Researcher: The target is an Immunity protein 63 domain-containing protein from Gammaproteobacteria.

Target sequence: MRFADMLLSIAEIQKKVDEMALRAGLPRHSVNLCTEPIGEGTPYITFENNMYNYIYSERGYEFSRRVTKSLDELLYWIMSELAHKAAFQYELDHRVEGRDGRRIAFPKFIELMANMNSAWESEARHEIQKILAESPYDDSLYT

Starting minibinder: GVENMTPEELEKRLKRILHIEMAEVIPKDKAEELADIILEAYKEKDKERRKELVEEARFLFFKLLAEGGLGGAFGYPKKEIEEILDEILEMQ

Predicted starting complex, target first:
């Protein structure tokens, strides 16, 4: 494998993650990347077959694996999870009684993703639009 | 806490979280299944059976989060479900 085809190390990926978190106004170290399974719901990253692998597993059982050669795509997966967490925390802090909280959380998610990487704004908006097509905002459950 | 709610109030809260707030992670049919197990646990008077139902709900919830690709996201909706399960387990 030529040097130009080598993947970034976990430390190099962590540095980029920290930089993007800061650009979105989130604390440095908002995400601590793992290279082995460490518990419930925490994805980890491996470098098998000269590809980035983003894996959810528990006690030896692999629930999902996403595979890519693209650093940008890997970072999108990592940062979208942080952005979702931050967006729903923002909704909680700015809750409008009687309203579906996603009305606040989804625009915030798009904003956070755009601040992390401006190229991600349209992709984030598209994903939210697809979710809303299947599950429109619904205030009727909020009273 | 959950012990001061009616089953109808808890069902409405679960639908808000599982069917709306977590719709991007949890398919609708699985959200219904999970809500049903949680409600059954809430109604269960026998502490040993209640514990079994809570553990069944935890396992299904974790599995769905992992399969949905946001299992590592520690957002408010995930935390709320975990708190509901903890509270049910501790009811008299």
């Amino acid at each position: 494998m030529r040097f130009a085809d080598m993947l970034l190390s976990i430390a190099e990926i962590q540095k980029k993650v920290d930089e993007m978190a800061l650009r979105a106004g989130l604390p440095r170290h908002s995400v601590n990347l793992c290279t082995e399974p460490i518990g419930e719901g925490t994805p980890y990253i491996t470098f098998e077959n000269n590809m980035y692998n983003y894996i959810y597993s528990e006690r030896g059982y692999e629930f999902s694996r996403r595979v890519t050669k693209s650093l940008d795509e890997l970072l999108y997966w990592i940062m979208s999870e942080l952005a979702h967490k931050a967006a729903f925390q923002y909704e909680l802090d700015h809750r409008v009684e009687g309203r579906d909280g996603r009305r606040i959380a989804f625009p915030k998610f798009i904003e956070l993703m755009a601040n992390m990487n401006s190229a991600w704004e349209s992709e984030a908006r598209h994903e939210i639009q697809k979710i809303l097509a299947e599950s429109p905002y619904d205030d009727s459950l909020y009273t | 806490g959950v012990e001061n709610m009616t089953p109808e109030e808890l069902e409405k809260r679960l639908k808000r979280i599982l069917h709306i707030e977590m719709a991007e992670v949890i398919p609708k049919d699985k959200a219904e299944e999970l809500a049903d197990i949680i409600l059954e646990a809430y109604k269960e008077k026998d502490k040993e059976r209640r514990k079994e139902l809570v553990e069944e709900a935890r396992f299904l919830f974790f599995k769905l989060l992992a399969e949905g690709g946001l299992g590592g996201a520690f957002g408010y909706p995930k935390k709320e479900i975990e708190e509901i399960l903890d509270e049910i387990l501790e009811m008299q």

Modeller: All structures and binding effects here are computed by a model rather than measured.

Researcher: What happens with Ile20Val in the binder's first helix and Glu24Ala in the following loop?

Modeller: Predicted affinity increases, and both substitutions are carried forward. The smaller Val20 keeps a backbone hydrogen bond to target Arg102 and still rests against Arg102 and Tyr142. Ala24 gives up glutamate's hydrogen bond to target His84, which binder Leu70 now contacts. Less bulk may let the binder settle better, but neither substitution can be credited alone.

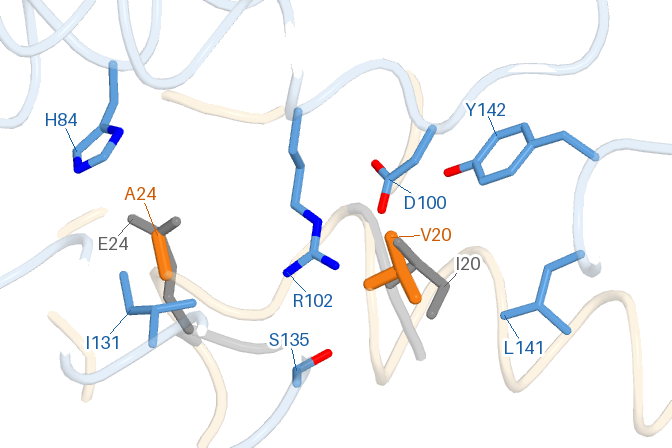
Ile20Val and Glu24Ala near target His84, Arg102 and Tyr142, with old side chains gray, new ones orange and target residues blue. Only one of the repeated predictions is pictured each time, with dashes for its possible hydrogen bonds; the text goes by what most predictions agree on, which may be fewer bonds.

Researcher: And Glu21Met with Ala24Leu, in the same stretch?

Modeller: Computed binding goes down sharply, so neither stays. Methionine cannot reproduce glutamate's hydrogen bond to target Tyr142, and Leu24 only grazes target His84. The binder also shifts, its Lys12 and Lys15 leaving target Leu141.

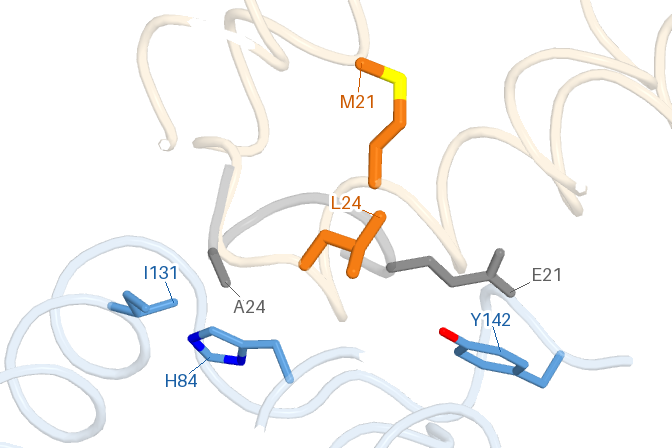
Glu21Met and Ala24Leu with target His84, Ile131 and Tyr142.

Researcher: What about Gly69Leu, in the loop after helix 3?

Modeller: It is inferior by the score. Leucine reaches target Glu127, and its backbone hydrogen bond moves from target Tyr56 to Arg66. Binder Gly72 and Ala73 lose target Glu81, suggesting that the loop sits better with flexible glycine here.

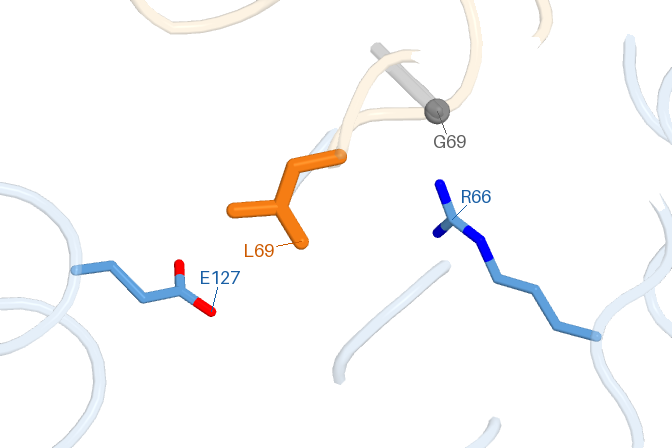
Gly69Leu with target Arg66 and Glu127, the old binder overlaid on the new pose.

Researcher: How does Ala23Gly fare, in the loop after helix 1?

Modeller: Predicted affinity decreases. Alanine lightly touches target Arg102, Ile131 and Ser135, while glycine brushes only Ile131. Removing the methyl group may leave a gap or loosen the loop.

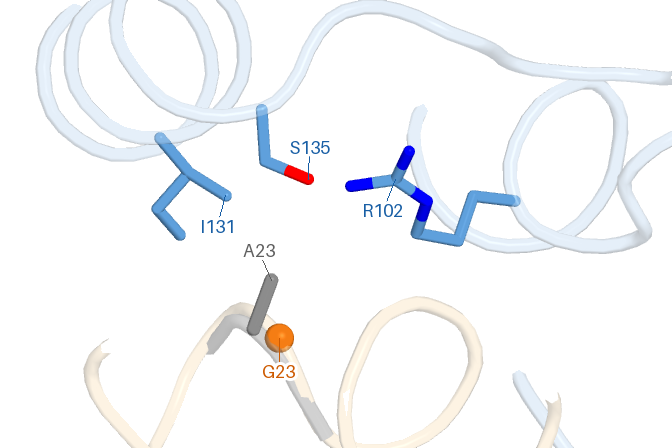
Ala23Gly with target Arg102, Ile131 and Ser135.

Researcher: And Val20Met together with Phe62Arg in helix 3?

Modeller: The calculation disfavors the pair. Met20 keeps target Arg102 but trades Tyr142 for Leu141. Arg62 replaces a light aromatic contact with a salt bridge to target Glu58, yet lies near the positive target Arg59, which may offset that attraction.

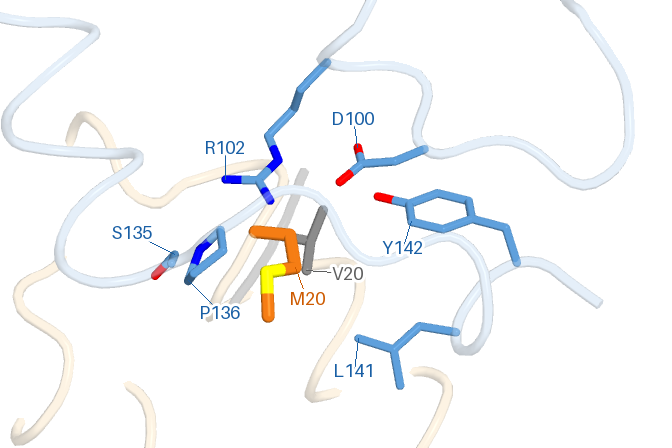
Val20Met with target Arg102, Leu141 and Tyr142.

Researcher: What if Ala23Gly comes with Arg16Lys in helix 1?

Modeller: Computed binding is about unchanged, and the best design so far stands. Arg16 lies against target Leu141 and Tyr142, whereas Lys16 sits near the like-charged target Arg95. New contacts elsewhere, including a salt bridge from binder Lys78 to target Glu58, may compensate.

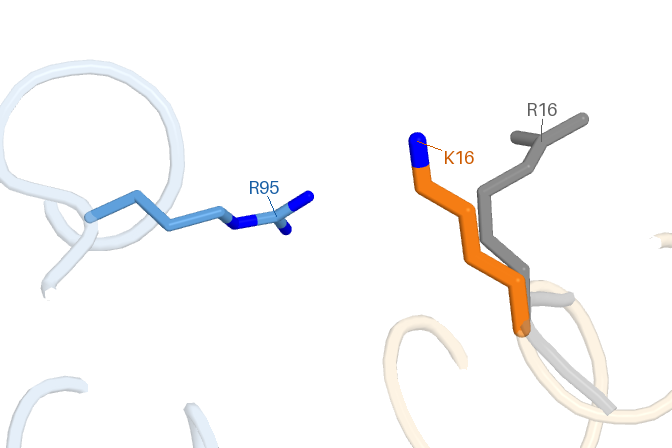
Arg16Lys with target Arg95, the old binder overlaid on the new pose.

Researcher: How about Phe74Leu in the loop after helix 3, with Tyr76Arg in helix 4?

Modeller: This design is inferior by the score. Phe74 rests on target His84 and Phe88, and Tyr76 skims the latter. Neither replacement holds a steady contact, so the loss of aromatic packing is a plausible cause.

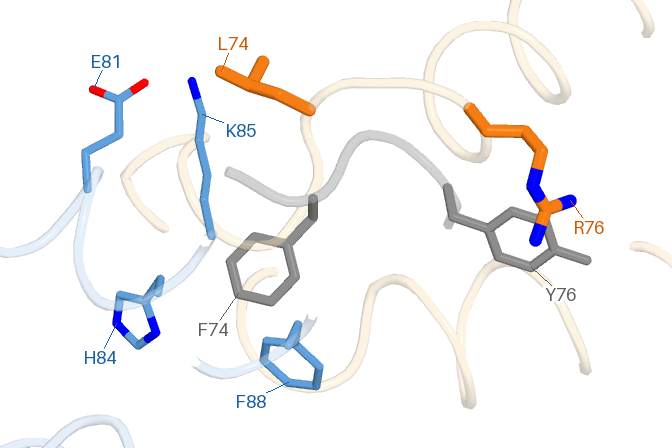
Phe74Leu and Tyr76Arg with target His84, Lys85 and Phe88.

Researcher: And Tyr76Phe alone?

Modeller: Computed binding goes down. Without the hydroxyl, the residue loses its faint touch on target Phe88, though so small a change hardly explains the result.

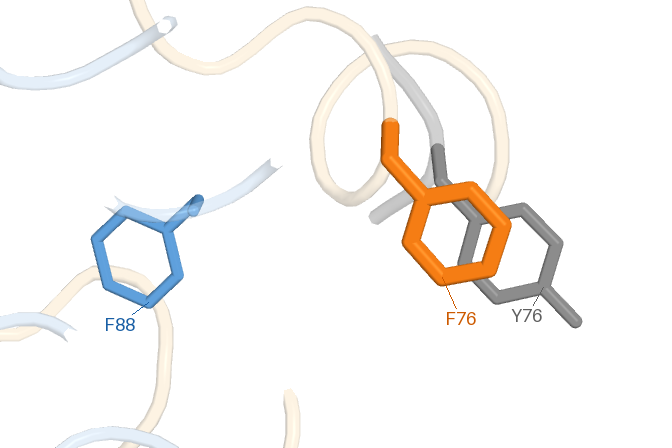
Tyr76Phe with target Phe88.

Researcher: What do Lys15Ile in helix 1 and Ala66Leu in helix 3 do?

Modeller: Predicted affinity stays about level, and neither is kept. Ile15 contacts target Leu141 as lysine does. Leu66 retains target Tyr56, Phe63 and Ser64 and adds Gly41, but binder Phe59 and Leu70 lose contacts, perhaps cancelling the gain.

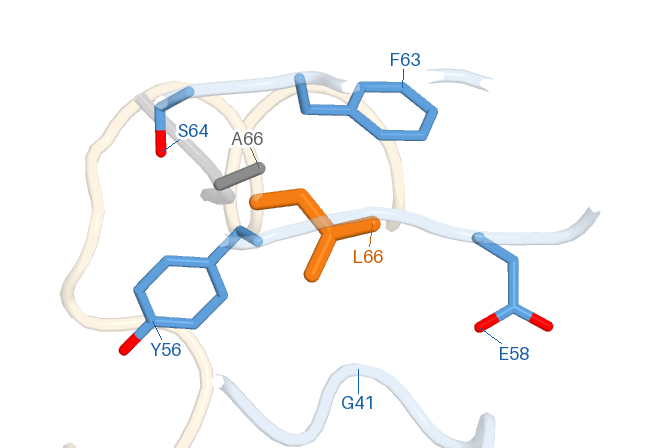
Ala66Leu with target Gly41, Tyr56, Phe63 and Ser64.

Researcher: And Phe59Met in helix 3 with Phe74Ser?

Modeller: They are disfavored by the calculation. Met59 still meets target Phe63, but little Ser74 only grazes target Lys85, where the ring covered His84 and Phe88. That points to position 74, without isolating it.

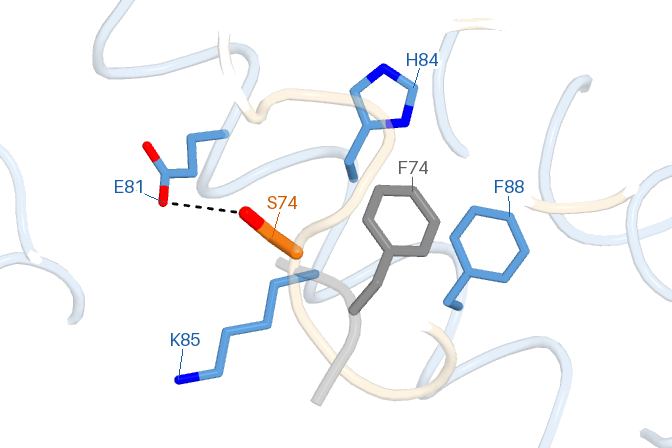
Phe74Ser with target His84, Lys85 and Phe88.

Researcher: What about Lys12Leu in helix 1?

Modeller: Predicted affinity decreases greatly. Leucine still touches target Leu141, but cannot make lysine's hydrogen bonds to the backbone of target Ser140 and Thr143. Binder Glu21 also loses its bond to target Tyr142. The lysine's polar tip probably helps secure this end of the target.

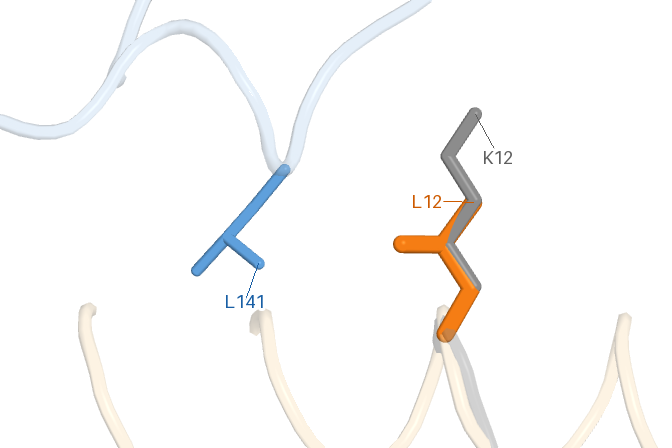
Lys12Leu with target Leu141, the old binder overlaid on the new pose.

Researcher: How does Gly71Pro fare, in the loop after helix 3?

Modeller: It is superior by the score and joins the best design so far. Glycine hardly reaches target Tyr56, whereas proline's ring sits against it. Proline pairs well with aromatic rings and may also stiffen the loop in a useful shape. Elsewhere, binder Glu55 gains a salt bridge to target Arg59.

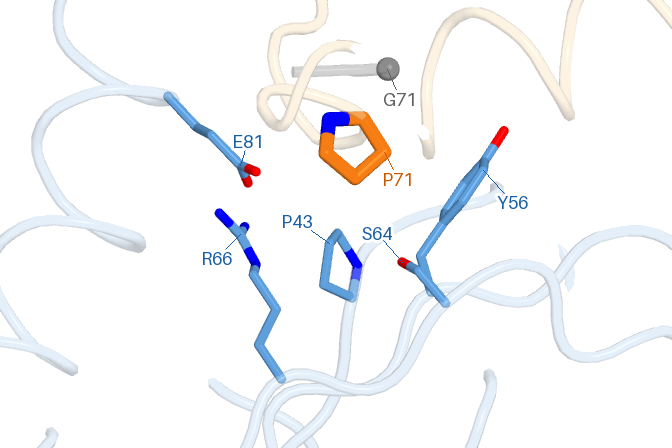
Gly71Pro with target Pro43, Tyr56 and Glu81.

Researcher: And Phe62Tyr with Leu65Phe, both in helix 3?

Modeller: Computed binding goes down. Phe65 engages target Tyr56 more fully than leucine, but Tyr62 loses that same residue while keeping target Glu58 and Phe63. The salt bridge from binder Glu55 disappears too, so the added bulk may disturb the helix's fit.

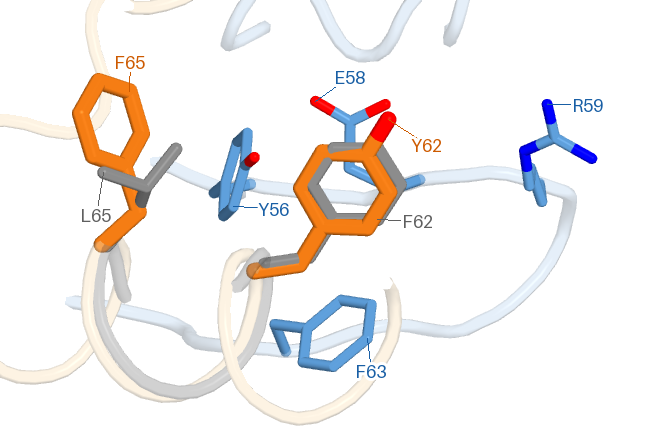
Phe62Tyr and Leu65Phe with target Tyr56, Glu58, Arg59 and Phe63.

Researcher: What about Glu21Asp with Tyr76Arg?

Modeller: The calculation favors this design, and both substitutions are carried forward. The shorter Asp21 leaves target Tyr142 for Phe88. Arg76 has no stable partner, giving up tyrosine's packing against target Phe88 and Leu92 and its hydrogen bonds to Glu91 and Arg95. Binder Ala23 gains target Arg102, and binder Pro71 gains target Pro43, but the contacts do not clearly explain the improvement.

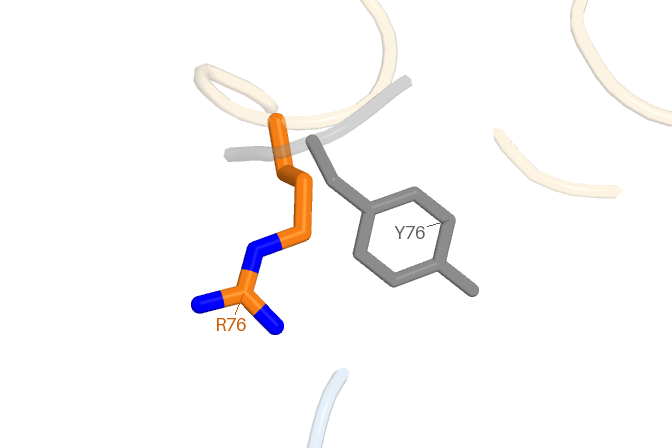
Tyr76Arg, the old binder overlaid on the new pose, with no target residue near enough to draw.

Researcher: And His19Glu in helix 1 with Pro77Tyr in helix 4?

Modeller: The design is about equal by the score, so neither is adopted. Glu19 makes a backbone hydrogen bond to target Ser135, where histidine has no lasting contact. Tyr77 meets target Phe88 just as proline does, while binder Asp21 loses it.

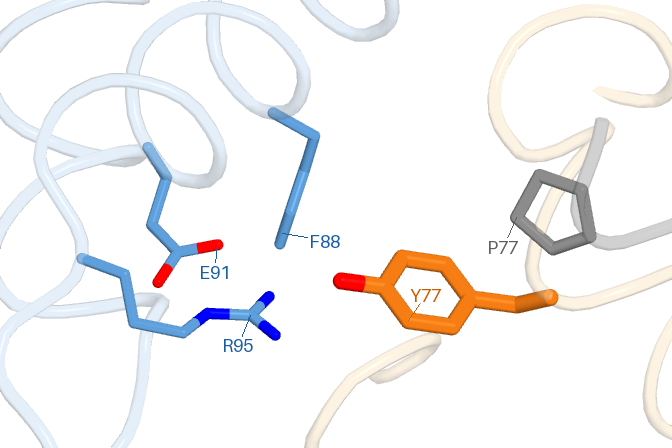
Pro77Tyr with target Phe88, Glu91 and Arg95.

Researcher: What happens with Phe74Val plus Lys78Arg in helix 4?

Modeller: Predicted affinity decreases steeply. Valine loses the ring's contact with target Phe88. Arg78 preserves lysine's salt bridge to target Glu58 but approaches the positive target Arg59. Lost packing and repulsion could both contribute.

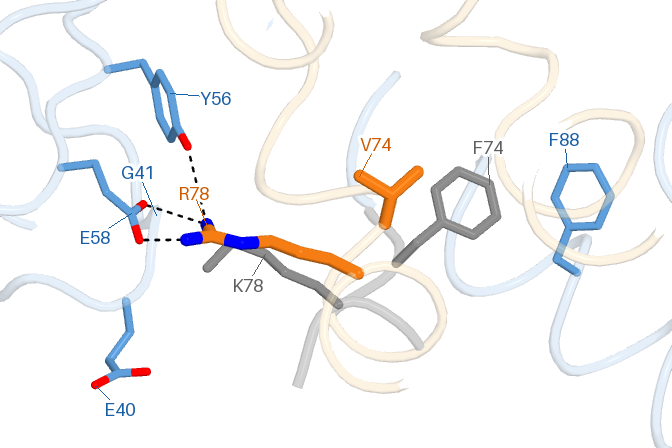
Phe74Val and Lys78Arg with target Glu40, Glu58 and Phe88.

Researcher: And Arg16Glu with Ala23Asp?

Modeller: This design is far inferior by the score. Beforehand, Arg16 lies near target Arg95 and Ala23 rests on target Arg102. With both acids present, the binder cannot be placed reliably, so no new contacts are available to explain the drop.

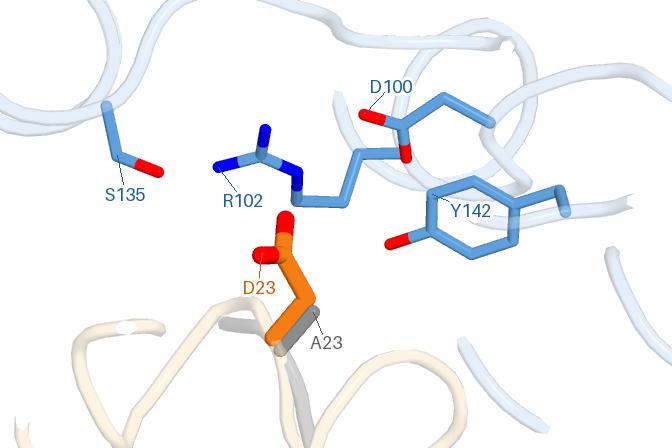
Ala23Asp with target Asp100, Arg102, Ser135 and Tyr142, the variant overlaid on the earlier design's pose.

Researcher: Which design is best overall?

Modeller: The one carrying Ile20Val, Glu21Asp, Glu24Ala, Gly71Pro and Tyr76Arg. Its predicted affinity is far above the starting design's, and its interface is modelled with confidence.

Final sequence: GVENMTPEELEKRLKRILHVDMAAVIPKDKAEELADIILEAYKEKDKERRKELVEEARFLFFKLLAEGGLPGAFGRPKKEIEEILDEILEMQ

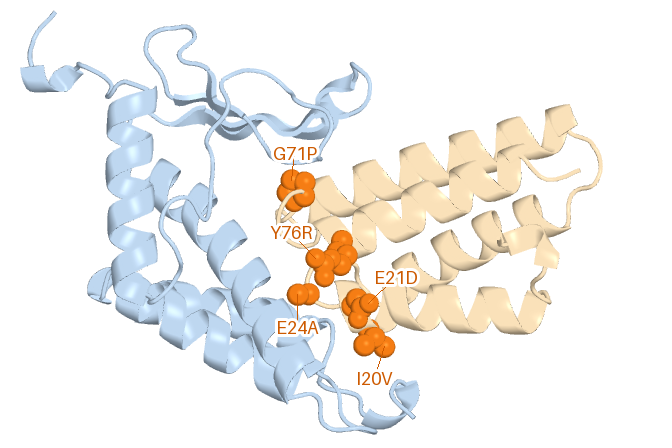
The final complex, with the target pale blue, the binder pale orange and the side chains that differ from the start as orange spheres.

Researcher: What does this target want from a binder?

Modeller: Around the end of binder helix 1, the predictions favor compact side chains: Val20 against target Tyr142, Asp21 against target Phe88, Ala23 against target Arg102 and Ala24 against target Phe106. They also favor lysine over leucine at binder position 12, although its contacts do not persist in the final model.

In binder helix 3, nonpolar Phe59, Phe62 and Ala66 cover the target's aromatic strand residues Tyr56, Tyr61 and Phe63. The following binder loop does best in the calculation with glycine at 69, proline at 71 against target Tyr56, and an aromatic ring at 74 against target Phe88. Binder Lys78 supplies a positive charge for target Glu58.

The predictions argue against shrinking binder Phe74, enlarging positions 62 and 65 together, placing arginine at 62 or 78 near target Arg59, and making both 16 and 23 acidic. Each of those warnings comes from paired substitutions, so any single residue's share remains uncertain.